# Substitutions in a minibinder against a mannitol-specific enzyme IIA

The target was the mannitol-specific phosphotransferase enzyme IIA component from Microbacteriaceae.

Target sequence: MAPTLDELGRLLPDAGIAFDLDFDDRNGVIRHVGGMLVARGSVEASYIAEMLDRERAVSTYVGHGIAMPHGTLGAKDEVLAEGLAFVRLAHPVDWGGESVSVVIGIAARGRRYIALLSQLAAALLDGGRAEALLSAATPSEVRSLLAG

Starting binder: QTLEEIYEEIIEEFKEDLKEFREDYKERKKENPSIGKDSKAVFKRILLILLQDFKELLREVRKGDGDDDDEEEDEELVRDLREKSEEEVDKLQ

A model of the two together, with the target as the first chain:
């Protein structure tokens, strides 16, 4: 059950979408995406360290050049409100041996977090949608491609 | 609410999430069979991420009071869910 456009309008406003940023490695990308979640009021700053820790357990690379970094579930008190952050990279970044161009950070608690991750990931099972994200020109296009 | 009730509710809700994820895959493959070339590998990758997060959720519910038997039960559950989910997807390819 993919997210609706109305949900994505709340979870992923224009301010949470950045195009053509450039980074040396995945930790720099994770820190930036986590910083976007901090700036929107979704997480406390310490959530960024939890995102880095979570990535080390089982990488959040979902395929099609996309990663979905998020915090460990021990970070539940650091999540203040649900939110997403989207970054398209100007140049692909190595992600544990995979090449990543799109990064979607997730802030959510408990079971809701698992449901949201699975909903977003289901939309991206379609490689055509994933490829279209690489060329999306507007935040509205990004939300439309992630919506069910 | 008892800890056991919370634990069982989390398991059942996750099973429903997995079922919806498998049904989404089946529906997308039915609508566009050509996405199936790489999508099985993508499905299996996402499944590993979801299972890792599910395992962490179970540990968090126990608040670190789990013992070796509890962790073995959680690992067995995760393995069974993975195997069932992969078998269902493998039948479609």

All structures and binding outcomes described here were computed, not measured.

## R28→Q/V42→F

Predicted binding was weaker for R28→Q/V42→F than for the starting design. On binder helix 2, valine 42 had touched target H64 and L125, and phenylalanine also reached V62, G63, A121 and L124. On helix 1, Q28 kept the hydrogen bond to the target's A122 backbone. Binder D17, however, lost its salt bridge to target R111, which may have offset the added packing.

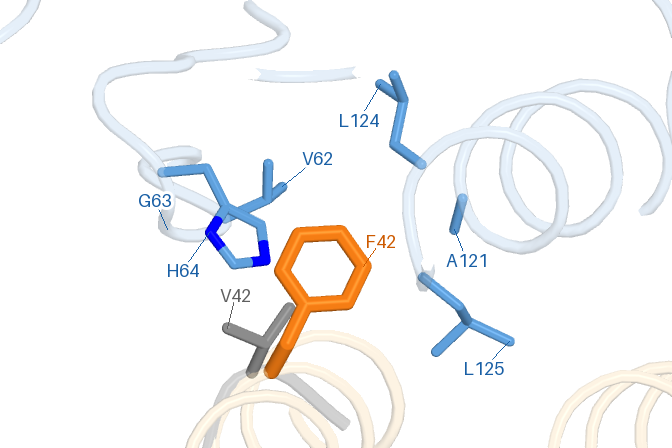
V42→F beside target V62, H64, A121 and L125, with the old side chain gray, the new one orange and target residues blue. Throughout, dashed lines are the polar contacts of just the one model drawn; the text goes by what most predictions agree on, which may be fewer bonds.

## R28→E/E60→A/L81→I

This mutant left predicted binding essentially unchanged. E28 lost the hydrogen bond to target A122 and exchanged one like-charge neighbor, target R129, for another, D126. Alanine at the end of helix 2 gave up E60's salt bridge to target K76, suggesting that this pair was dispensable. Position 81, on helix 3, made no lasting contact.

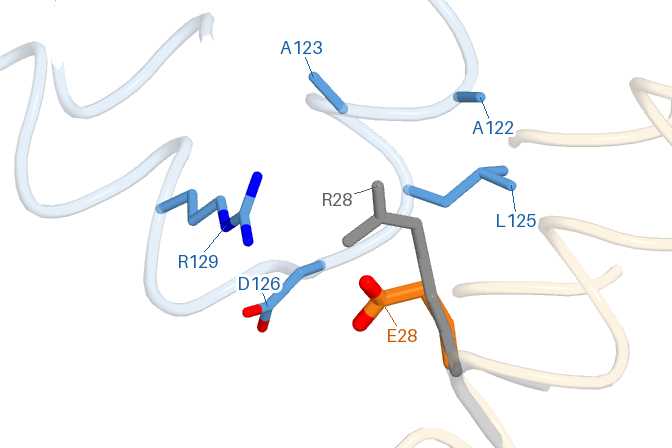
R28→E near target A122, D126 and R129.

## E13→D/I35→K/I46→M

Predicted binding again stayed level with E13→D/I35→K/I46→M. The shorter acid on helix 1 preserved the salt bridge to target R111, though not the backbone hydrogen bond. M46, on helix 2, added target L124 to its contacts with V62 and A121. Loop position 35 had no steady partner with either side chain.

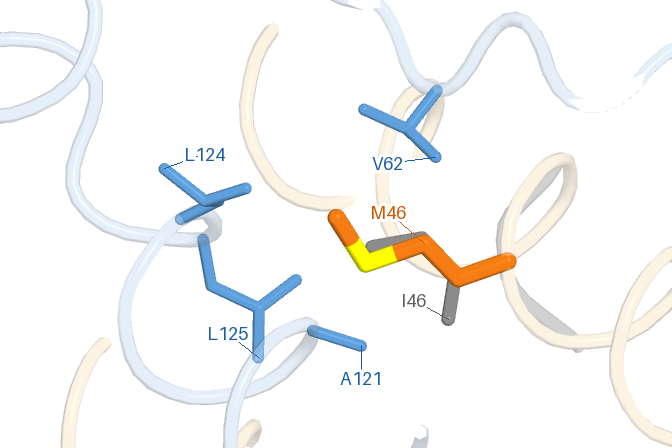
I46→M with target V62, A121, L124 and L125.

## V42→I/I46→M/I49→V

These helix 2 substitutions made no appreciable difference to predicted binding. I42 gained target G63 but lost L125, which M46 now reached. V49 kept target T60, lost V62 and formed a backbone hydrogen bond with R54. The aliphatic exchanges seemed mainly to redistribute the packing.

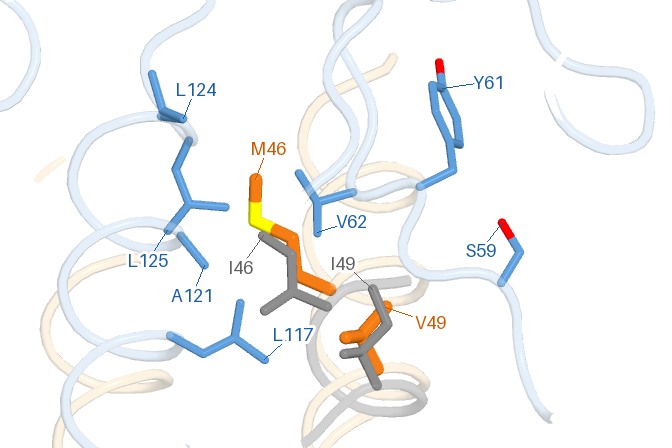
I49→V and I46→M near target V62, L117, A121 and L125.

## V42→F/D53→L

Predicted binding was stronger for V42→F/D53→L, which became the current lead. F42 again spread from target V62 and H64 to A121, L124 and L125. Further along helix 2, D53 had formed a salt bridge with target R54 and a hydrogen bond with H70; leucine instead packed against L73, Y113 and I114. Binder S39 also gained a hydrogen bond to the target's L125 backbone.

Leucine plausibly suited this largely nonpolar site because a carboxylate is costly to remove from water. F42 had already appeared in a weaker mutant, so its broad contacts did not guarantee a gain, and neither substitution was tested alone.

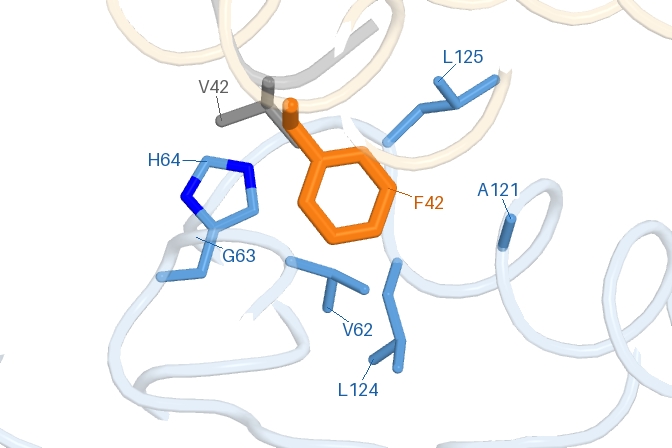
V42→F among target V62, G63, H64, A121, L124 and L125.

## D17→N/D38→E/L57→N

Against the current lead, D17→N/D38→E/L57→N had much weaker predicted binding. Neutral N17 lost the salt bridge to target R111, while N57, on helix 2, kept target L73 but lost G110 and R111. Binder F14 and L50 also lost packing contacts. Position 38 only grazed target H64 with either acid, so disruption around R111 was the likelier cause.

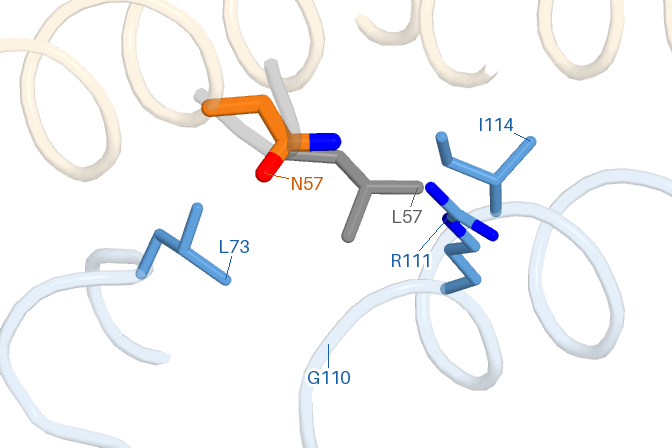
L57→N with target L73, G110, R111 and I114.

## D24→K/R28→Q/D38→E

Predicted binding held steady with D24→K/R28→Q/D38→E. On helix 1, K24 lost the hydrogen bond to the target's M1 backbone but lay against A122 and L125. Q28 gave up the bond to target A122 and removed the like-charge pairing with R129. E38 remained marginal. These polar contacts appeared to be exchangeable.

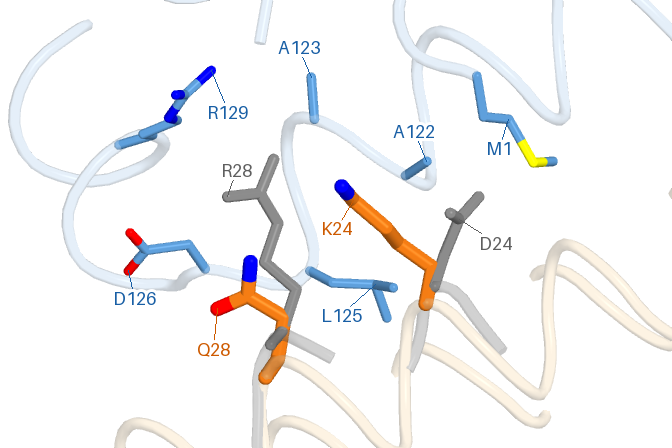
R28→Q and D24→K near target M1, A122, L125 and R129.

## F21→I/N32→Q

This pair made predicted binding much weaker. F21, on helix 1, had packed against target A121 and L125, whereas isoleucine merely brushed S118, and binder D24 lost contact with target A122. Loop residue 32 stayed at the fringe of target D126. The shorter, branched side chain at 21 probably could not cover the surface that the ring had.

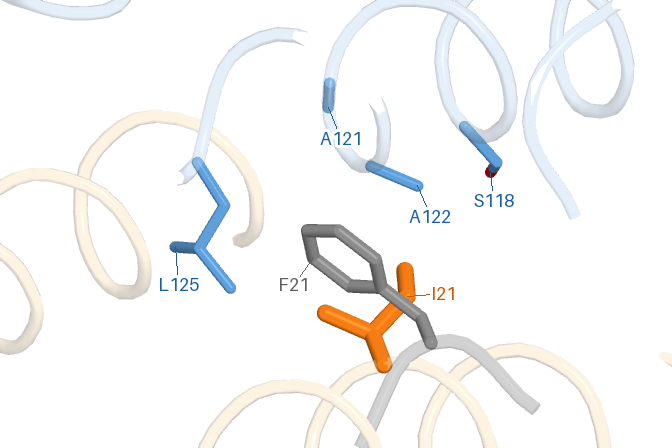
F21→I with target S118, A121, A122 and L125.

## D38→E/I46→V/Q52→I

With D38→E/I46→V/Q52→I, predicted binding was stronger, and this mutant became the current lead. On helix 2, I52 packed against target V58, where glutamine had held no steady contact. V46 kept target V62 and A121 but lost L117, and E38 still only skimmed H64. The new hydrophobic contact at 52 was a plausible source of the gain, although no mutant isolated it.

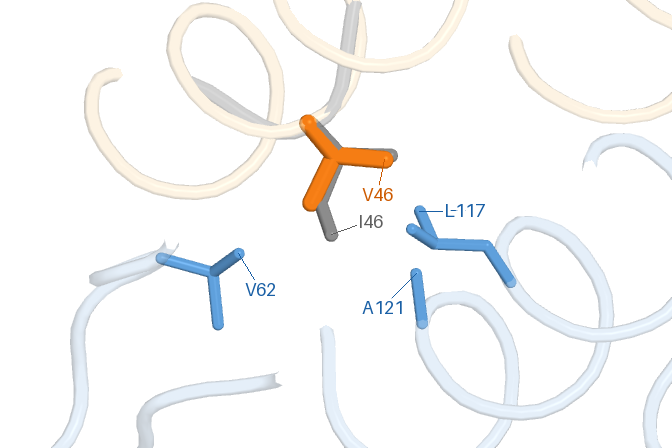
I46→V with target V62, L117 and A121.

## E13→Y/F21→Y

Introducing both tyrosines gave much weaker predicted binding. Y13 lost the salt bridge to target R111 and lay against I114 and A115. Y21 moved from target A121 and L125 to A122, and neighboring binder residues F14 and D24 lost contacts. The added hydroxyl may have fitted the nonpolar patch poorly, but its effect could not be separated from the lost charge.

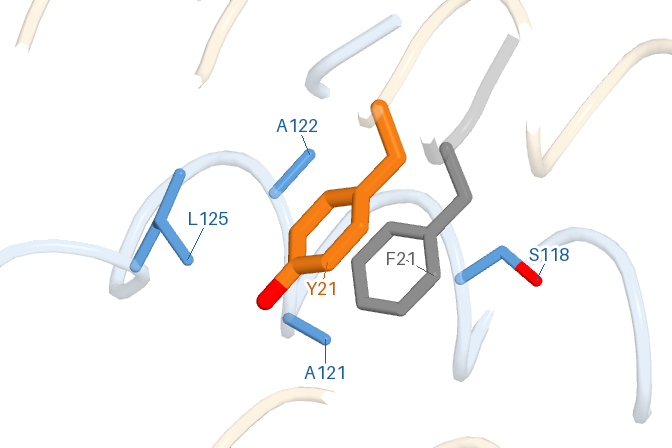
F21→Y with target S118, A121, A122 and L125.

## E13→D/E60→K

Predicted binding was weaker for E13→D/E60→K. D13 retained the salt bridge to target R111, but K60 lost the one to K76, and binder L57 slipped off target L73. Since D13 and A60 had each been tolerated in earlier mutants, placing a positive charge near K76 probably mattered more than losing the bridge.

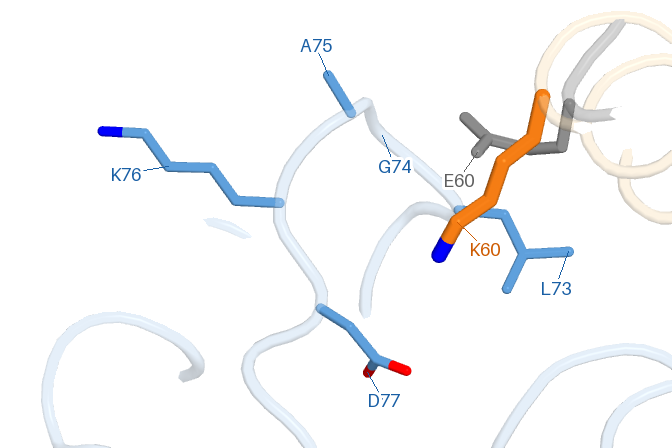
E60→K beside target L73, G74, A75, K76 and D77.

## R28→Q/S39→N/L53→Q

This mutant also had weaker predicted binding, despite new hydrogen bonds from N39 to target H64 and from Q53 to target H70. Binder positions 53 and 57 both lost target L73, while Q28 rested on L125 and D126. The result was consistent with a preference for a nonpolar residue at 53, though the other substitutions may have contributed.

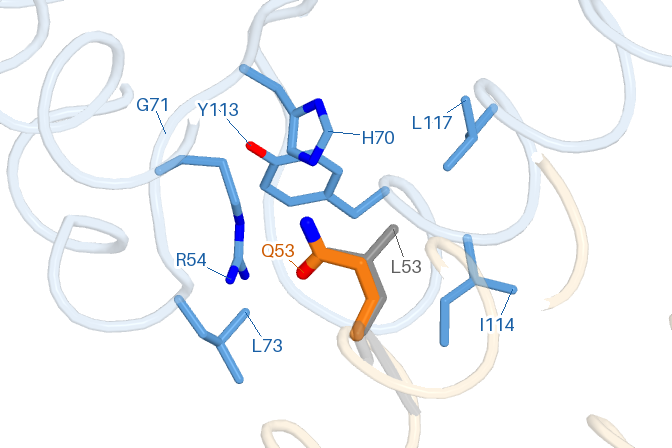
L53→Q near target H70, L73, Y113 and I114.

## E20→I/R45→L/E56→I

Predicted binding was far weaker for E20→I/R45→L/E56→I, and the mutant could not be placed reliably on the target. In the current lead, E20 had only grazed target M1, R45 had packed against Y61 and V62, and E56 had contacted T72 and hydrogen-bonded to the L73 backbone. Isoleucine's side chain could not supply that bond, but without a dependable pose the cause remained uncertain.

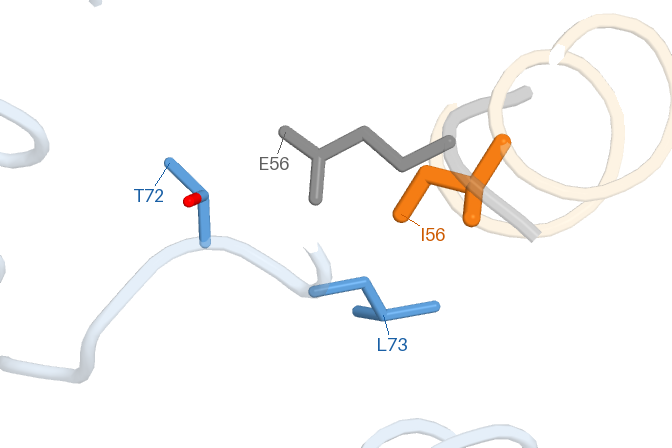
E56→I, laid onto the earlier design's pose, beside target T72 and L73.

## Y25→W/E38→T

The Y25→W/E38→T mutant showed weaker predicted binding. W25, on helix 1, packed against target L125 as tyrosine had, and T38 remained at the edge of H64. Apart from binder R28 losing target D126, the contacts offered little explanation.

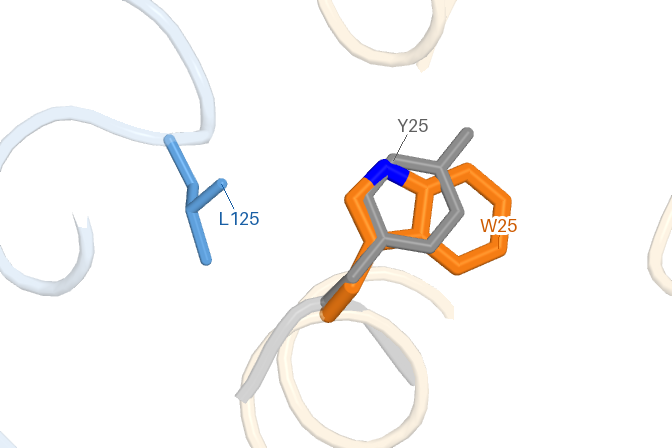
Y25→W against target L125.

## I35→T/F42→Y/L57→P

These substitutions left predicted binding far weaker, with no trustworthy pose. In the current lead, I35 had contacted target D126, F42 the patch around V62 and L124, and L57 the surface at L73, G110 and R111. Proline may have distorted helix 2, and tyrosine may have buried an unpaired hydroxyl, but neither inference could be checked.

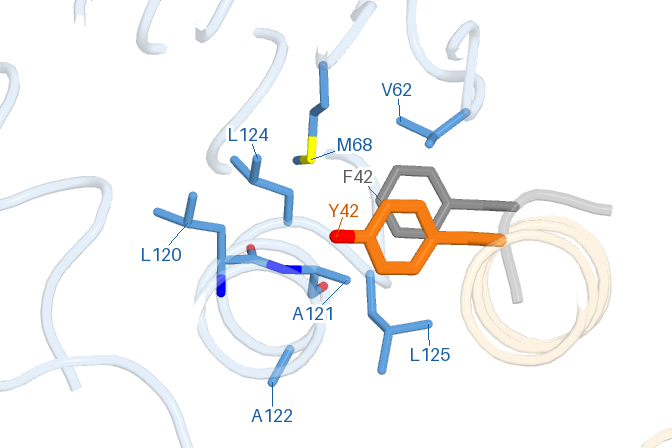
F42→Y, laid onto the earlier design's pose, near target V62, A121, L124 and L125.

## F43→W/E56→I

Predicted binding was much weaker with F43→W/E56→I. On helix 2, W43 packed against target L125, which phenylalanine had scarcely reached. I56 kept contact with target L73 but lost its backbone hydrogen bond and the contact with T72. Both mutants carrying I56 fared poorly, suggesting a role for the glutamate, although tryptophan's bulk may also have hurt.

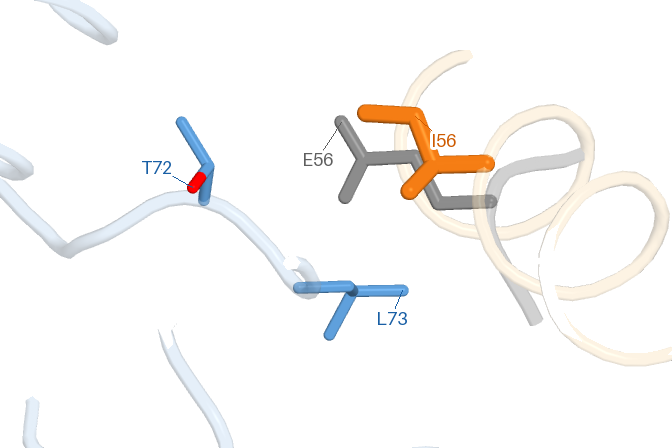
E56→I with target T72 and L73.

## Final design and target preferences

The best design carried D38→E/V42→F/I46→V/Q52→I/D53→L. Its interface was modelled with confidence, and its predicted binding was far stronger than that of the starting design.

Final binder: QTLEEIYEEIIEEFKEDLKEFREDYKERKKENPSIGKESKAFFKRVLLILLILFKELLREVRKGDGDDDDEEEDEELVRDLREKSEEEVDKLQ

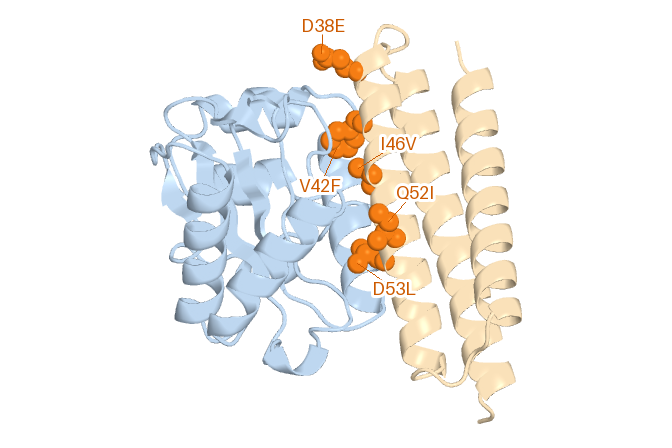
The final complex, with the target pale blue, the binder pale orange and side chains that differ from the start as orange spheres.

The predictions favored a nonpolar face on binder helix 2: F42 between target V62 and L125, an aliphatic residue at 46, I52 against target V58, and leucines at 53 and 57 beside target L73. On helix 1, they favored phenylalanine at 21 against target A121 and L125. Around this core, they supported acids at binder positions 13 and 17 for target R111, and E56 for the target's L73 backbone. Binder positions 24 and 28 appeared more permissive.

The substitutions to avoid, each judged only in combination with others, were polar residues at 53 or 57, proline within helix 2, isoleucine at 21 or 56, tyrosine at 21 or 42, tryptophan at 25 or 43, loss of the acids facing target R111, and a positive charge facing target K76.